Student: The target is the protein required for attachment to host cells, from Planctomycetaceae: MTDKVSIPDGAYILVADGTGGRLFSASAADDRLALTAVDVLEPDYEKHEGPSGSRPPEQTYDQTQEATFAKHAAEALNSMAYAGKFSDLVVIADPQTMGQMREVFNKAVTDRITCELPKTLVNLSKQELEQHLSNG

The starting minibinder is: HSISEEEKEILRRMLEITRRDIERLKALLKEVKEKGGSEDVIEEIIYALYQLFSLATRIRRALAQ

Structure prediction before any mutation:
């Protein structure tokens, strides 16, 4: 048996990278993990053009867009935690995106994180995610 | 690496198509949720939307180089 992810019944699971994320709720009864898609999180590109449209074409703009997604996603999770939407959260994201979200998460979210997987799993289907997270 | 101005114009057109598809799928997702559509259909639309968000971002990155 290698590493396994313990996913409590009713946990929320975020699968994200710097371009977006999918949010699931988990049913983890009888060693069976079933995910239900709850929402999709989008980058907000429209808010970052200057008044003249003087968007820098360089890496600075691209890095700003990724940080904006991580901030947006983390703020959404902060709000959900405050509203009592979940008691347990699993965060699955590449290390850069995870670090960026961590800087924005408040205590309500960080107290509820049961697992952080620094992996890029955004291209897996729901069924592939169920299999991957059950492996162990 | 670098792409020509001609190639950038093609990518801009592709980005416009992608943006329109995102808006259409968002509207469809809202409609399906309001009608109580199946979890499987909702999941497929959400997965498609994520893929389109990712595609749009990659196009923007390519255009910024």
């Amino acid at each position: 048996m290698t590493d396994k992810v313990s996913i409590p019944d009713g946990a929320y699971i975020l699968v994200a990278d710097g371009t977006g994320g999918r949010l699931f709720s988990a049913s983890a009864a009888d060693d069976r993990l079933a995910l239900t898609a709850v929402d999709v999180l989008e980058p907000d590109y429209e808010k970052h053009e200057g008044p003249s449209g003087s968007r820098p074409p360089e890496q600075t703009y691209d890095q700003t867009q990724e940080a904006t997604f991580a901030k947006h996603a983390a703020e959404a999770l902060n709000s959900m935690a405050y509203a009592g939407k979940f008691s347990d959260l699993v965060v699955i994201a590449d290390p850069q995106t995870m670090g960026q979200m961590r800087e924005v998460f408040n205590k309500a979210v960080t107290d509820r994180i049961t697992c952080e997987l620094p992996k890029t799993l955004v291209n897996l289907s729901k069924q592939e995610l169920e299999q991957h997270l059950s492996n162990g | 690496h670098s792409i020509s101005e001609e190639e950038k114009e093609i990518l801009r057109r592709m980005l416009e198509i992608t943006r329109r598809d995102i808006e259409r799928l968002k509207a469809l997702l809202k409609e399906v949720k309001e009608k109580g559509g199946s979890e499987d259909v909702i999941e497929e639309i959400i997965y498609a939307l994520y893929q389109l968000f990712s595609l749009a971002t990659r196009i923007r990155r390519a255009l910024a180089q």

All structures here are computed, and every verdict on binding is a prediction from the modeled interface, not a measurement.

What does the binder swap Ile22Leu do?

Tutor: Predicted affinity decreases. Neither side chain, on the binder's first helix, keeps steady contact with the target, so contacts don't explain the loss.

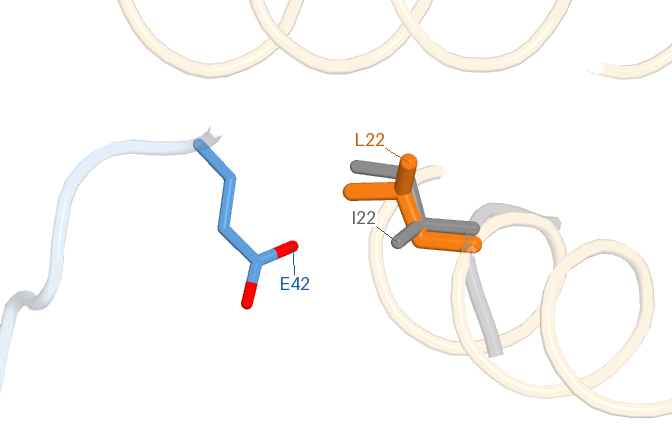
Ile22Leu near target Glu42, with the old side chain gray, the new one orange and the target blue. These views use one predicted model apiece and draw its polar contacts as dashes; the text goes by what most predictions agree on, which may be fewer bonds.

Student: And Ile22His?

Tutor: This candidate is a far poorer predicted binder, with no reliable placement on the target. Perhaps isoleucine supports packing between the binder's helices, which leucine's shape disturbs and polar histidine disturbs more. Ile22 stays.

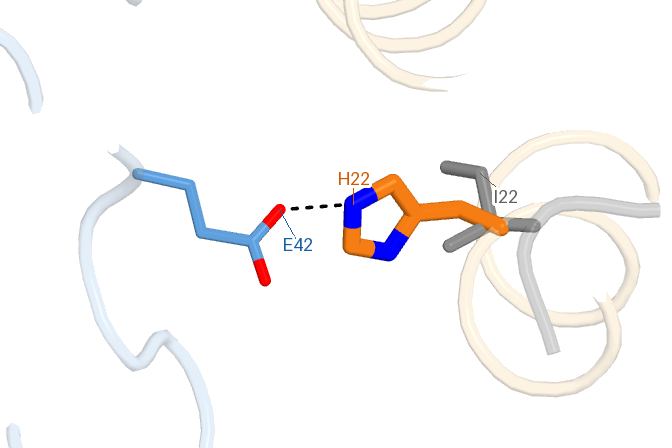
Ile22His near target Glu42.

Student: What about Ile46Phe, on the second helix?

Tutor: Predicted affinity is essentially unchanged, so the parent sequence stands. The ring keeps target Ala37, Asp39 and Val40 while trading Arg22 for Val38, and binder Asp40 gains a salt bridge to target Lys126. These changes may cancel out.

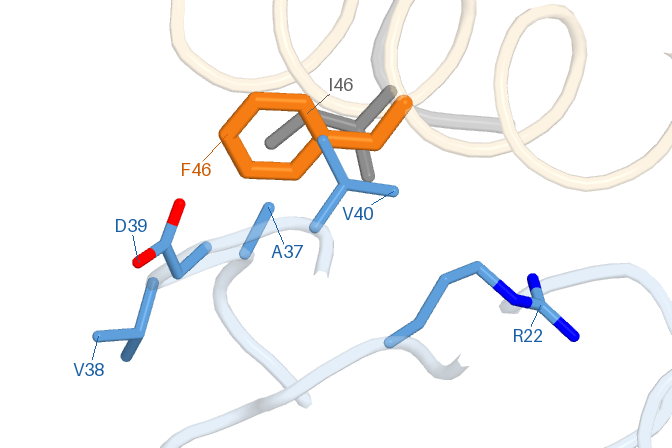
Ile46Phe with target Arg22 and Ala37 through Val40.

Student: How does Tyr50Trp fare?

Tutor: It is expected to be a weaker binder. Tyrosine, on the second helix, hydrogen-bonds to target Asp17 and Thr19 and rests against Gly20, Arg22 and Val122. Tryptophan adds contact with target Gly21 and Val40 but loses those bonds. Binder Tyr47 also loses its hydrogen bond to target Asn123's backbone, suggesting that the larger ring shifts its neighbors.

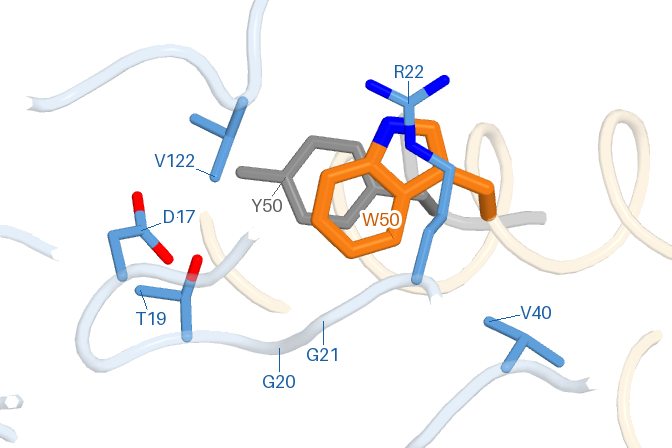
Tyr50Trp with target Asp17, Thr19 through Arg22, Val40 and Val122.

Student: What happens with Leu49Phe?

Tutor: Predicted affinity decreases sharply. Leucine, on the second helix, lies against target Val40, whereas the candidate finds no dependable binding position. There may be too little room for a rigid ring.

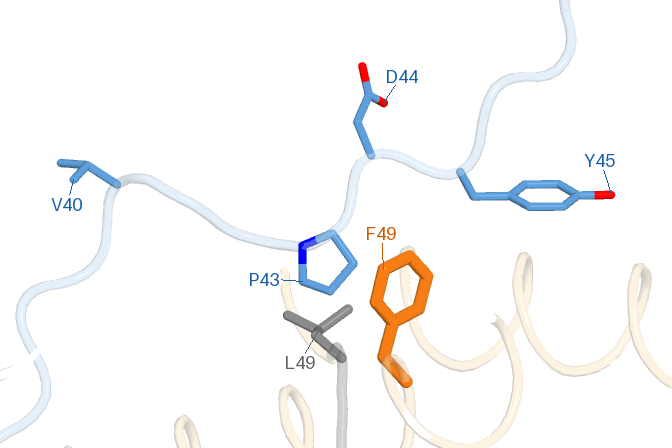
Leu49Phe with target Val40, Pro43, Asp44 and Tyr45.

Student: And Glu39Asp?

Tutor: It is a better predicted binder and becomes the parent sequence. Both acids touch target Thr36 from the start of the second helix. The swap keeps the charge and shortens the side chain, but the contacts don't reveal why that helps.

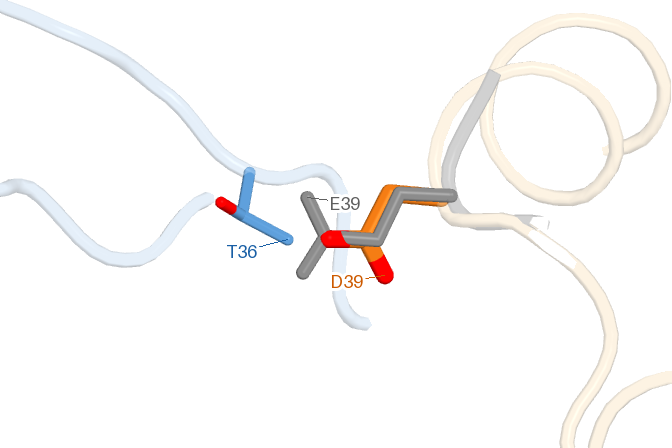
Glu39Asp beside target Thr36.

Student: What about Lys26Arg + Asp39Thr?

Tutor: Predicted affinity decreases. On the first helix, arginine keeps lysine's salt bridge to target Glu42 and adds a hydrogen bond to target Glu46's backbone. Threonine still touches target Thr36. Binder Arg19 and Tyr47 gain contacts too, while binder Ile46 loses target Ala37. Added contacts don't guarantee improvement, and neither swap can be blamed alone.

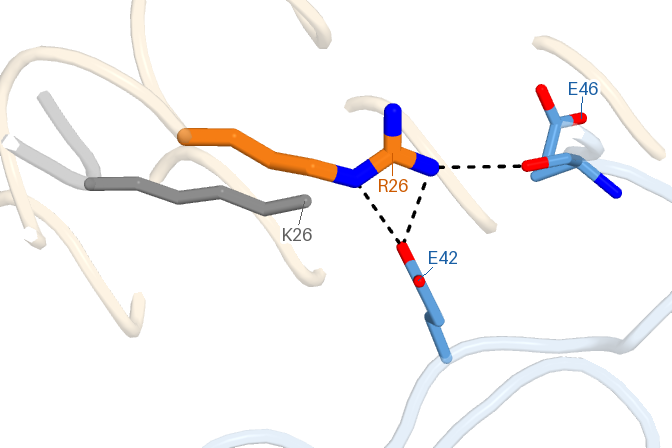
Lys26Arg with target Glu42 and Glu46.

Student: How does Phe53Trp compare?

Tutor: It is expected to be a much weaker binder. Phenylalanine, on the second helix, nestles against the target stretch from Val40 to Pro43. With tryptophan, no trustworthy complex emerges, possibly because the double ring outgrows a close fit.

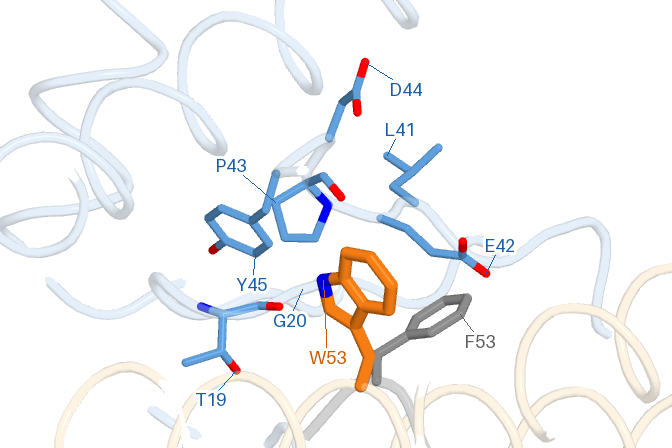
Phe53Trp with target Thr19, Gly20 and Leu41 through Tyr45.

Student: And Tyr47Glu + Leu49Met?

Tutor: This is a far poorer predicted binder, and its placement is uncertain. In the parent sequence, Tyr47 leans on target Arg22 and bonds to target Asn123's backbone, while binder Leu49 meets target Val40. Losing the ring or introducing flexible methionine could undo that second-helix packing, but their effects can't be separated.

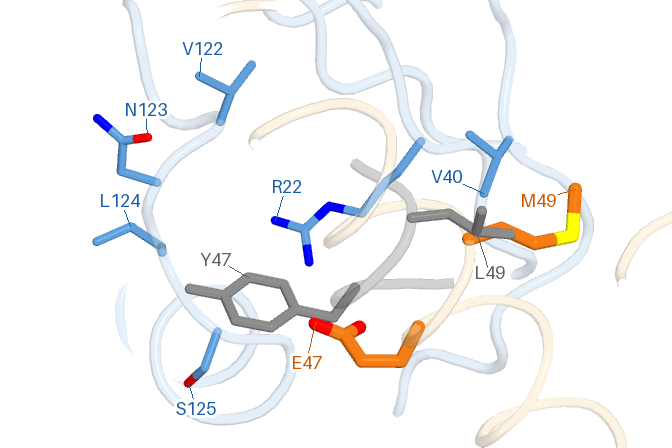
Tyr47Glu + Leu49Met with target Arg22, Val40 and Val122 through Ser125.

Student: What does Glu43Lys do?

Tutor: Predicted affinity decreases greatly, leaving no convincing bound arrangement. Glutamate, on the second helix, sits against target Ala37 and Lys126. Reversing its charge plausibly brings repulsion from that lysine.

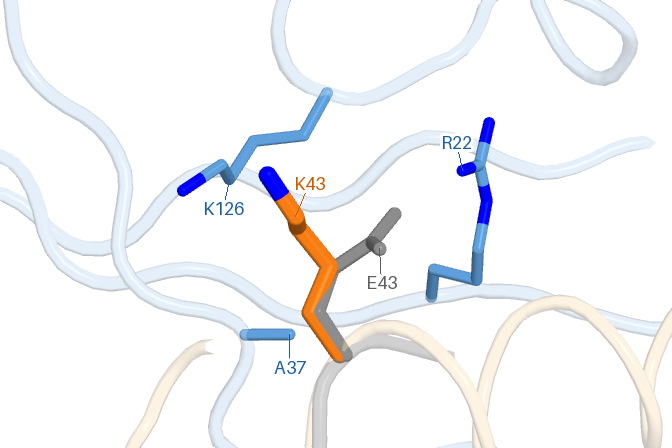
Glu43Lys laid onto the parent sequence's pose, with target Arg22, Ala37 and Lys126.

Student: What about Asp40Trp + Ile42Trp?

Tutor: The candidate is expected to be a far weaker binder and can't be placed reliably. Early in the binder's second helix, Asp40 has no lasting target contact and Ile42 only grazes target Ala37. Two bulky rings might crowd the interface or disturb the binder's fold.

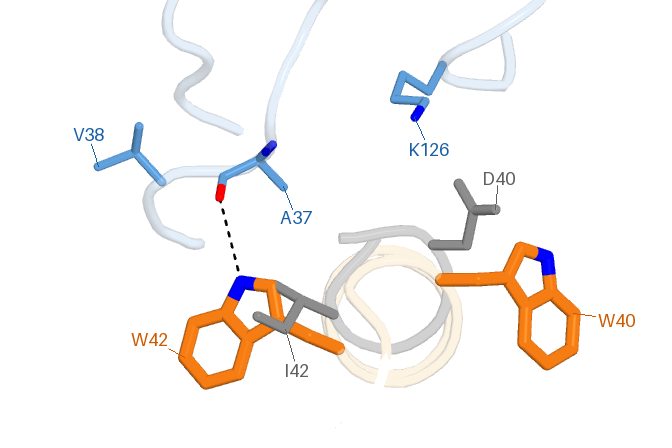
Asp40Trp + Ile42Trp with target Ala37, Val38 and Lys126.

Student: And Gln51Asn?

Tutor: Predicted affinity stays about level, so Gln51 remains. The shorter amide gives up a glancing contact between the second helix and target Asn123, while binder Arg19 gains a salt bridge to target Glu46. The net effect seems negligible.

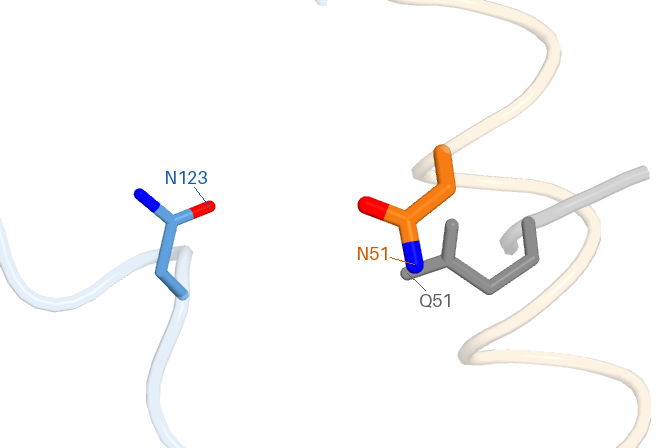
Gln51Asn near target Asn123.

Student: How does Asp39Tyr + Arg60Glu fare?

Tutor: It is a poorer predicted binder. Tyrosine retains contact with target Thr36. Late in the second helix, arginine lies against target Tyr45 and Tyr61, whereas glutamate reaches only Tyr45. A negative charge may also be unwelcome near target Asp62 and Glu66, though either swap could be responsible.

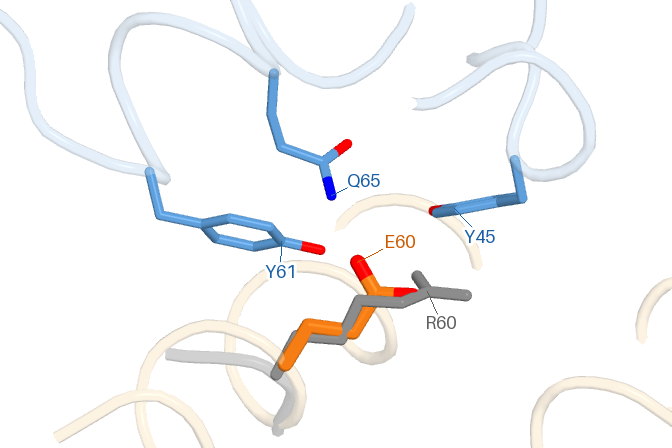
Arg60Glu with target Tyr45, Tyr61 and Gln65.

Student: What about Arg60Leu?

Tutor: Predicted affinity increases, and Leu60 joins Asp39 in the parent sequence. Leucine touches target Tyr45 and Tyr61, as arginine does. It probably supplies nonpolar surface to those rings without the cost of partly burying a charge.

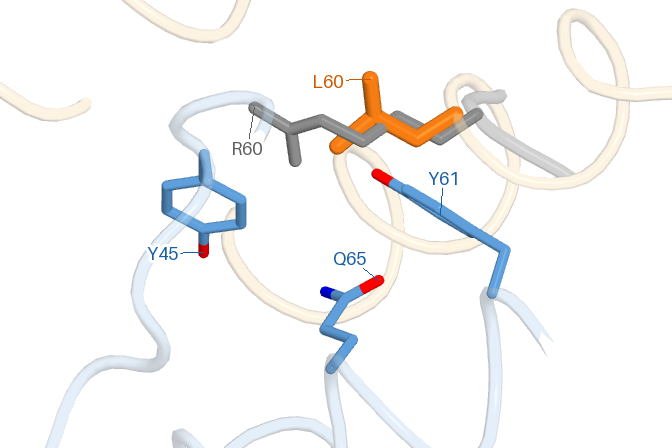
Arg60Leu with target Tyr45, Tyr61 and Gln65.

Student: And Tyr50Phe + Ser54Lys?

Tutor: This candidate is expected to be a stronger binder, and both swaps enter the parent sequence. Phenylalanine gives up the hydrogen bonds to target Asp17 and Thr19, keeps Gly20, Arg22 and Val122, and adds Gly21 and Val40. One helical turn along, serine brushes target Thr19, while lysine has no consistent partner.

Elsewhere, binder Ile46 gains target Val38, and binder Arg61 hydrogen-bonds to target Gln65. Binder Tyr47 loses its contact with target Arg22 and its bond to target Asn123, and binder Leu60 loses target Tyr61.

Tryptophan at position 50 reaches the same target residues yet fares poorly, so the smaller ring may fit better. Still, neither swap is seen alone, and the credit belongs to the pair.

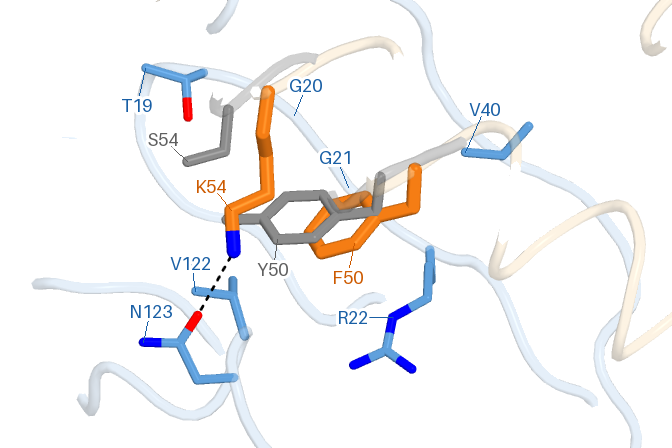
Tyr50Phe + Ser54Lys with target Thr19 through Arg22, Val40, Val122 and Asn123.

Student: What does Leu60Arg do in this setting?

Tutor: Predicted affinity decreases steeply, so Leu60 stays. Both side chains touch target Tyr45, but binder Arg61 loses its hydrogen bond to target Gln65. The result again favors leucine, although the contacts don't fully explain its size.

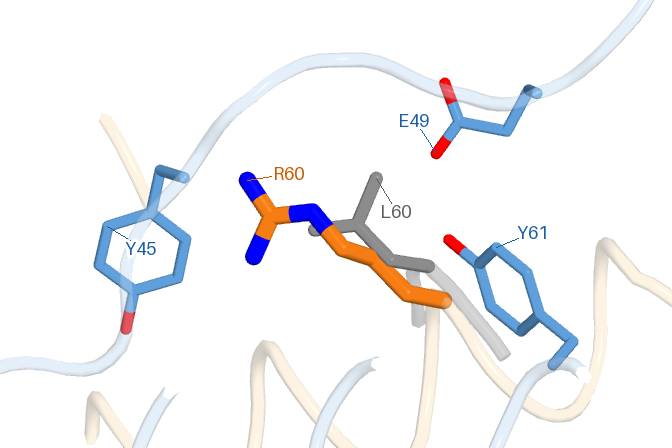
Leu60Arg with target Tyr45, Glu49 and Tyr61.

Student: Which design comes out best overall?

Tutor: The one carrying Glu39Asp + Tyr50Phe + Ser54Lys + Arg60Leu, a far better predicted binder than the start, with a confidently modeled interface: HSISEEEKEILRRMLEITRRDIERLKALLKEVKEKGGSDDVIEEIIYALFQLFKLATRILRALAQ

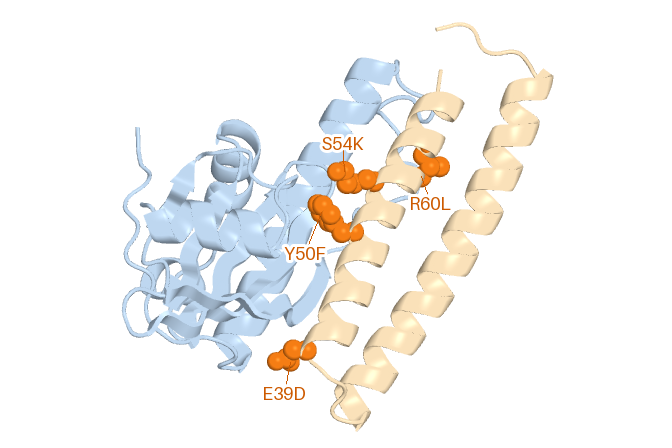
The whole final complex, with the target pale blue, the binder pale orange and side chains that differ from the start as orange spheres.

Student: So what does this target want from a binder?

Tutor: The predictions favor a helix with closely fitted hydrophobic side chains. Binder Ile46, Leu49, Phe50 and Phe53 cover the target surface around Arg22 and Val40. Position 46 tolerates phenylalanine, but 49 favors leucine and 53 phenylalanine. Position 50 does best with phenylalanine, at least alongside Lys54, and 60 with leucine against target Tyr45.

Around that core, they favor aspartate at binder position 39 and glutamate at 43, beside target Lys126. The best model also has salt bridges from binder Lys26, Lys33 and Arg61 to target Glu42, Asp39 and the Asp62/Glu66 pair, respectively, though no swap isolates their value.

The predictions argue against tryptophan at binder positions 50 or 53, paired tryptophans at 40 and 42, phenylalanine at 49, lysine at 43 and arginine at 60. They also favor keeping binder Ile22, even though it makes no steady contact with the target.